# Varying a minibinder against an ABM domain-containing protein

The target was an ABM domain-containing protein from Alphaproteobacteria.

Target sequence: MYIAMNRFKVATGSEGDFETVWRSRDSSLPEVPGFVEFRLLRGKVNDEEGYTLYSSHTVWKSEADFQHWTKSESFRAAHRNAGDHKAIYKGPPVFEGFNVVDGI

Starting binder sequence: MKEKVRKALQQDFNDNAIETFFYYAMLFIQIFDDLNEAKKDFAEFFYETVEEYQKKYNKKISKKKTKEYLEELFLLMDDMWEKKLQ

Modelled complex:
Amino acid sequence: MYIAMNRFKVATGSEGDFETVWRSRDSSLPEVPGFVEFRLLRGKVNDEEGYTLYSSHTVWKSEADFQHWTKSESFRAAHRNAGDHKAIYKGPPVFEGFNVVDGI
Amino acid sequence: MKEKVRKALQQDFNDNAIETFFYYAMLFIQIFDDLNEAKKDFAEFFYETVEEYQKKYNKKISKKKTKEYLEELFLLMDDMWEKKLQ
Repeated sequence: MYIAMNRFKVATGSEGDFETVWRSRDSSLPEVPGFVEFRLLRGKVNDEEGYTLYSSHTVWKSEADFQHWTKSESFRAAHRNAGDHKAIYKGPPVFEGFNVVDGI
Repeated sequence: MKEKVRKALQQDFNDNAIETFFYYAMLFIQIFDDLNEAKKDFAEFFYETVEEYQKKYNKKISKKKTKEYLEELFLLMDDMWEKKLQ
């Protein structure tokens, strides 16, 4: 089992807009082979740098299933609509992937 | 390098679209283990996104200019890839 996380630094005041984008998404993710679960996680506010930390959290049966998804039309379709949304990020994405340790 | 690419893209794209292209260029660089694979899949994303952008904003961008913009983004991806390896 594999967990993929993408970190977003969301500008202070844009949290509602950011969450609305995710709530209103027409996602085919539940139909992707090997997909298990999706969560959007809200983290701490960084007042000094002016952002709230968020993470997407996806669970996959295997790392291979995740990588197949990233190379698919489904992945690209989920990330369309350039120019529709105000730029709300305080920096680049940070991706982190983890294989689940068995028996814990 | 990023600002040079931004100036080129501003001929046809609004700021939100440009930031989207930069964001996903970085994301593809982080996810993929191979630069050529990252570029190939980013190119498919870029062409699909440009097609949708043209329809939504009633904008016509020639195939030649679209390819030129992609090549500018590839230069940025080369730079991103080198920094990832450091």

Every structure and binding effect described here was computed rather than measured.

## Along helices 2 and 3

Step 1 introduced N14Y and I31Y into the starting binder, the first parent, and the predicted effect was negative. Binder N14 had only grazed target G83, whereas I31, in helix 2, had rested against target T70, F75 and F95. Tyrosine may have been too bulky for that largely nonpolar patch, but the variant could not be placed reliably, leaving the cause uncertain.

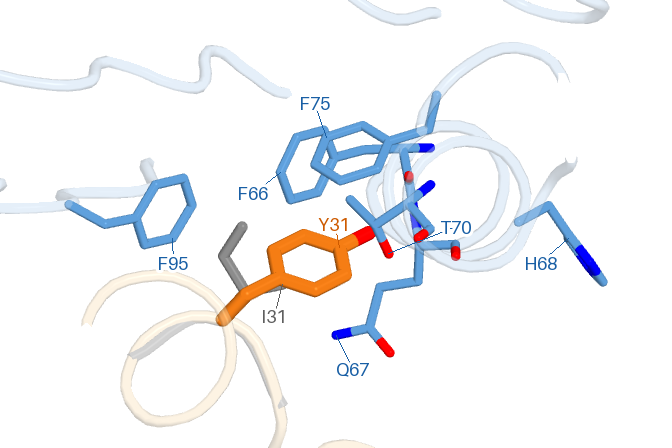
I31Y overlaid on the parent's pose near target T70, F75 and F95, with the old side chain gray, the new one orange and target residues blue. In every panel, a dashed line is a polar contact in that particular model; only those that persist from model to model count as bonds in the text.

Step 2, T49V in helix 3, was predicted to be neutral. The threonine had touched target A82, and valine offers a similar shape without the hydroxyl. The variant's pose was too uncertain to interpret, and the parent stayed.

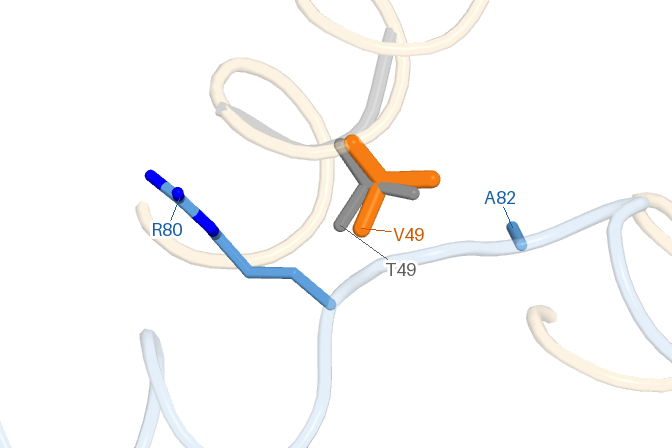
T49V overlaid on the parent's pose, beside target R80 and A82.

Step 3 paired N16E with A17Q in helix 2, with little predicted effect. E16 kept a contact with target K86 but lost the asparagine's hydrogen bonds to the backbone of target H85 and A87, while Q17 found no stable partner. New contacts from binder T20, Y24 and F32 may have compensated. Neither mutation was kept.

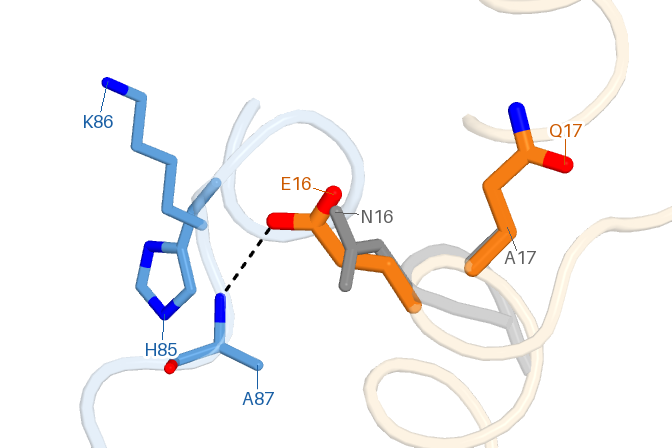
N16E and A17Q near target H85, K86 and A87, with the parent overlaid on the new pose.

In step 4, F21Y in helix 2 left the prediction about level and was set aside. F21 had only skimmed target A82, so an added hydroxyl may have had little to act on, though no dependable pose was available to check this.

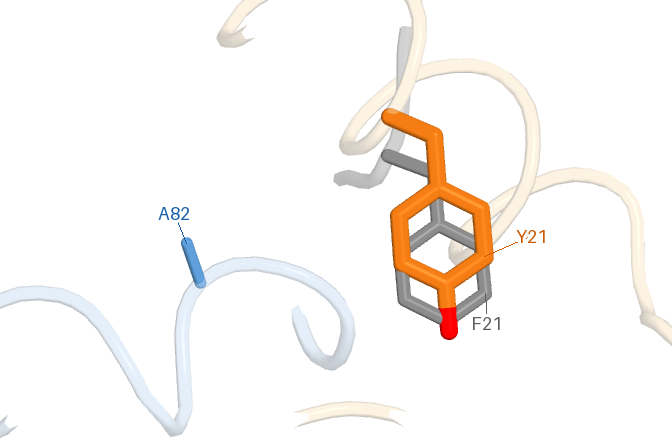
F21Y beside target A82.

## Around target K71, F75 and R76

Step 5 combined D41F and E44I in helix 3, and the predicted effect was strongly positive. D41 had scarcely reached the target, whereas F41 lay against target K71. I44 kept the contact with target R76 while giving up the glutamate's salt bridge. Lysine and arginine have long hydrocarbon stems, which plausibly suited these nonpolar partners. The two contributions could not be separated, and both mutations entered the parent.

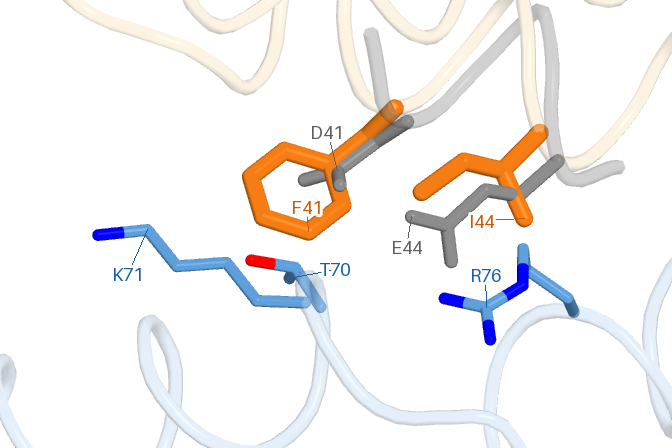
D41F and E44I with target T70, K71 and R76.

For step 6, F32M in the loop before helix 3 and E37R within that helix, the predicted effect was strongly negative. M32 traded target K71 for F75. R37 still touched target K71, but a salt bridge had become a pairing of positive charges, a likely cost. Binder F45 also lost its contacts with target R76, H79 and R80.

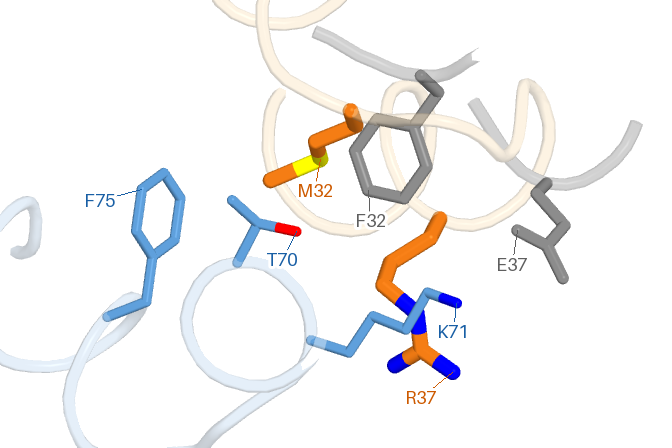
F32M and E37R with target T70, K71 and F75.

F28W and Q30F, both in helix 2, gave step 7 a negative predicted effect. W28 still met target F75, but F30 made no lasting contact. Glutamine had hydrogen-bonded to the backbone of target P93 and F95, which a phenylalanine side chain cannot do, so that loss offered the likelier explanation.

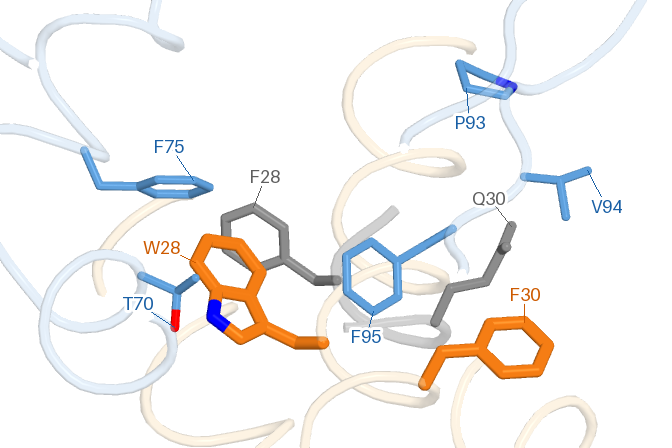
Q30F and F28W with target F75, P93, V94 and F95.

Step 8 brought I31L and E48S, and the predicted effect was negative. L31 retained the isoleucine's partners and added target F66, although binder F32 lost target T70. In helix 3, S48 offered a hydrogen bond to target R80 in place of salt bridges to R76 and R80. Losing those may have outweighed relief from the nearby like charge of target E73.

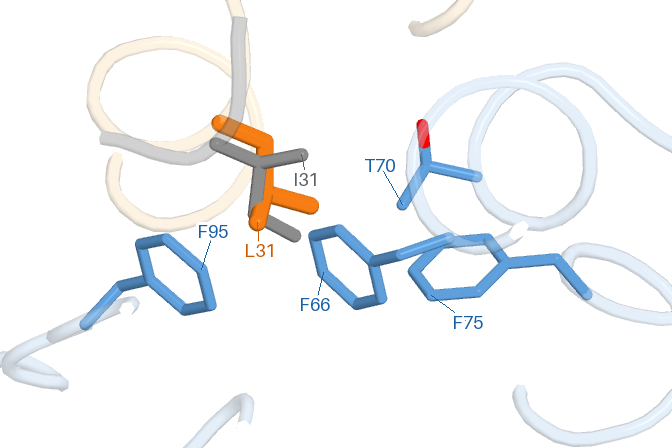
I31L among target F66, T70, F75 and F95.

The predicted effect of F32Y in step 9 was neutral, and F32 stayed. The tyrosine remained against target K71, reached Q67 and hydrogen-bonded to T70, while binder I31 lost target F75. Either aromatic ring seemed acceptable in this loop.

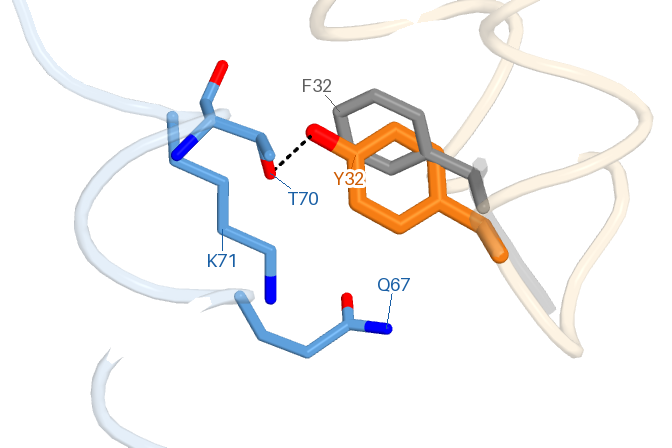
F32Y with target Q67, T70 and K71.

## Near target R80 and P93

Step 10 tried T49V on the current parent, again with a neutral predicted effect. Both threonine and valine only brushed target R80, and the parent was unchanged.

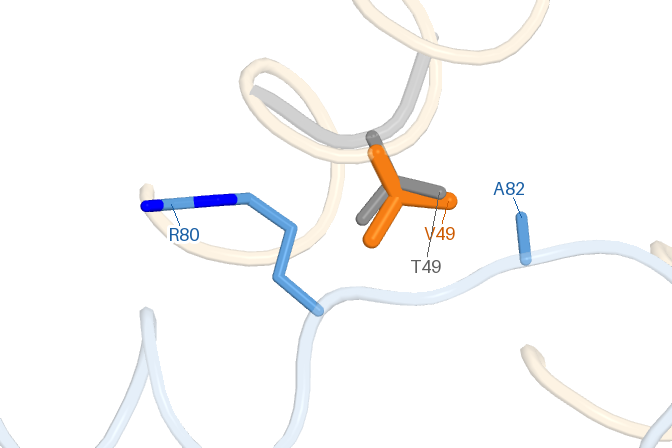
T49V with target R80 and A82.

Step 11 joined M26N in helix 2 to T49V; the predicted effect was positive, and both were carried forward. N26 touched target P93 as methionine had, V49 now settled against target R80, and binder N16 gained a hydrogen bond to the backbone of target K86. Since T49V alone had been neutral, the gain presumably came from M26N or the combination.

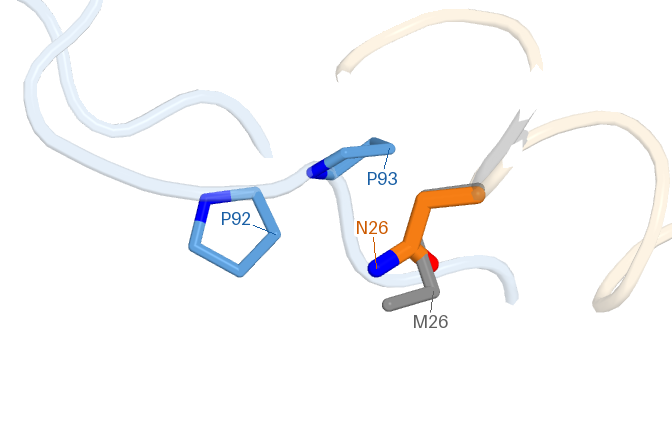
M26N beside target P92 and P93.

In step 12, the helix 2 mutations N16M and L27Q had a strongly negative predicted effect. M16 lost the bond to the backbone of target K86 and hardly reached D84. Q27 stayed on target P93 and hydrogen-bonded to N6. Because position 16 had tolerated losing backbone bonds in step 3, the cost may have lain in placing a polar amide where leucine had packed, though neither mutation was tested alone.

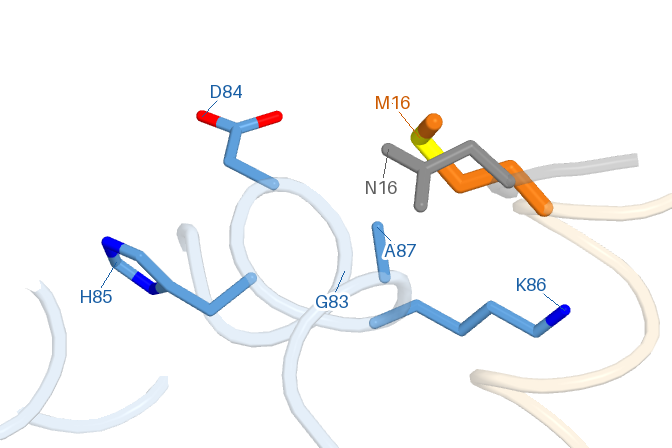
N16M near target G83, D84 and K86.

## Facing target F75 and H79

Step 13 made Y24Q in helix 2 and F41H in helix 3, for a negligible predicted effect, and neither was retained. Q24 still touched target H79, and H41 still touched target K71. Keeping those contacts may have mattered more than the exact side chains.

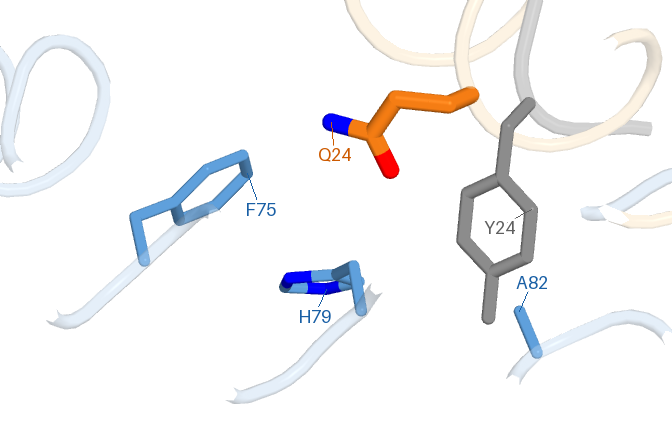
Y24Q with target F75, H79 and A82.

With F28L in step 14, the predicted effect was strongly positive, and the variant became the parent. Leucine only grazed target F75, against which phenylalanine had packed, so the local contact did not explain the gain. The smaller side chain may have let helix 2 settle differently: binder E19 gained a salt bridge to target K86, and Y23 reached target A82, although some other contacts were lost.

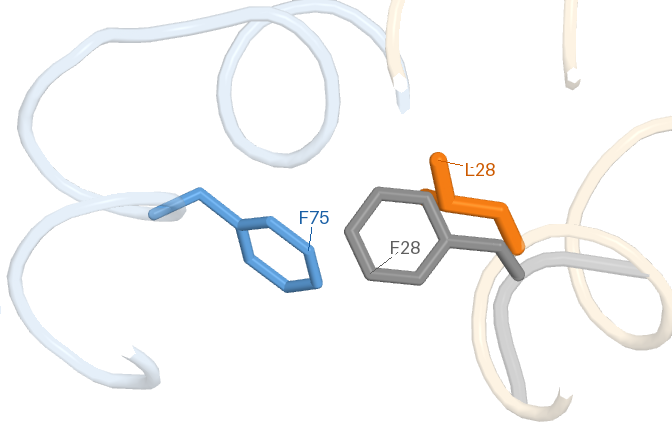
F28L beside target F75.

Step 15 tested Q30M with F32Q, and the predicted effect came out negative. M30 lay along target P93, V94 and F95 without the glutamine's backbone hydrogen bonds, echoing step 7. Q32 bonded to target Q67 and T70 but left K71. The new contacts apparently did not repay these losses.

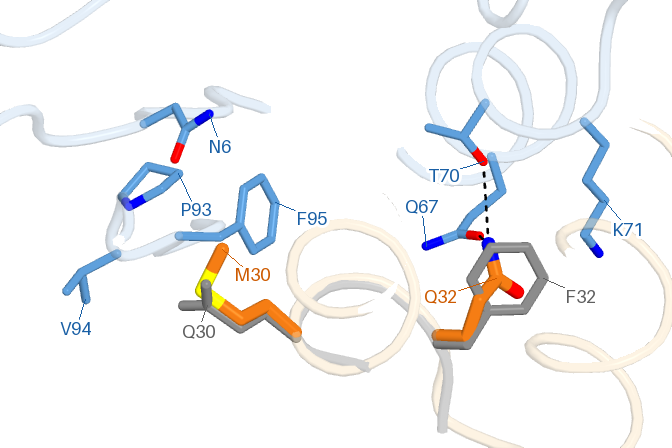
Q30M and F32Q with target Q67, T70, K71, P93, V94 and F95.

## Along target R76 to D84

F45E in helix 3, step 16, produced a strongly negative predicted effect. The ring had spanned target R76, H79 and R80. Glutamate kept target R76 and formed a salt bridge with R80, but lost H79, while binder E52 lost its own bridge to that same R80. Broad packing thus seemed to have been traded for a charge pairing the binder already had.

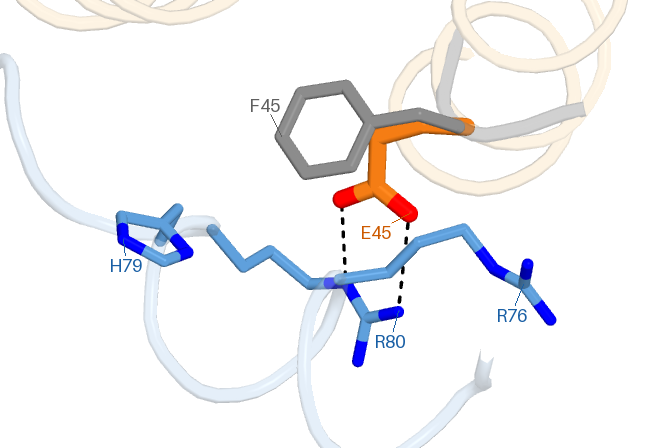
F45E with target R76, H79 and R80.

Step 17 placed T20H in helix 2, with a negative predicted effect. Threonine had hydrogen-bonded to the backbone of target G83; histidine bonded to that of target H79 and touched R80 and H85. The bulkier ring may have rearranged this region, as binder E19 lost its salt bridge to target K86.

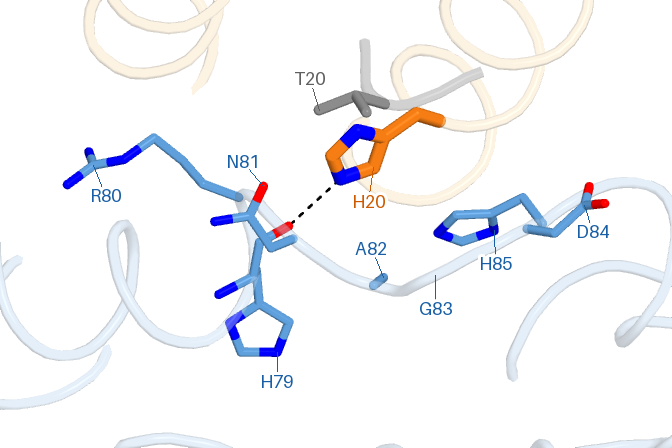
T20H with target H79, R80, G83 and H85.

For T20D in step 18, the predicted effect was also negative. Aspartate bonded to target N81 instead of G83, and binder E19 lost its packing against target G83 and K86. As this side chain is small, the lost backbone bond and disturbed E19 offered a better shared explanation than bulk.

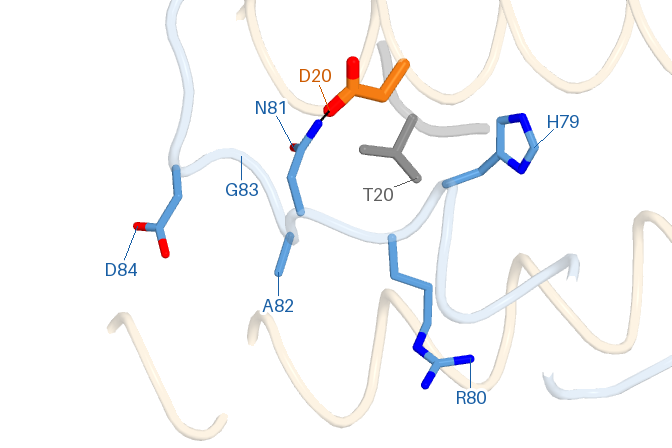
T20D with target N81, G83 and D84.

## The interface as a whole

The best design was the parent from step 14, carrying M26N, F28L, D41F, E44I and T49V. It was predicted to bind far better than the start, and its interface was modelled with confidence.

Final sequence: MKEKVRKALQQDFNDNAIETFFYYANLLIQIFDDLNEAKKFFAIFFYEVVEEYQKKYNKKISKKKTKEYLEELFLLMDDMWEKKLQ

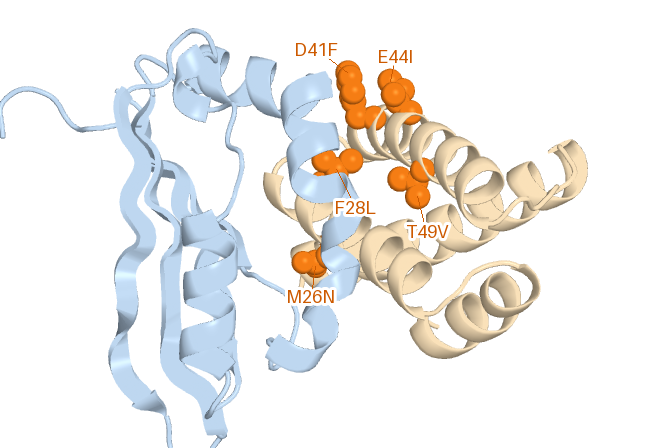
The final complex, with the target pale blue, the binder pale orange and side chains that differ from the start as orange spheres.

Along binder helix 2, the predictions favored polar side chains able to bond to the target's backbone: T20 to target G83, and Q30 to target P93 and F95. Nonpolar packing accompanied them, from L27 on target F75 and H79 and from I31 on target F66, T70 and F95. Leucine was preferred to phenylalanine at position 28, and N26 was favored together with V49.

In the following loop and helix 3, they favored rings at positions 32 and 41 against target K71, I44 (introduced with F41) against target R76, and F45 across target R76, H79 and R80. Binder E37, E48 and E52 supplied the opposing charges for that basic surface.

The predictions argued against variants that removed the backbone bonds at positions 20 or 30, made positions 27 or 45 polar, put tyrosine at 31, removed the charge at 48 or set a positive charge beside target K71. Only for positions 20 and 45 did those warnings rest on single mutations.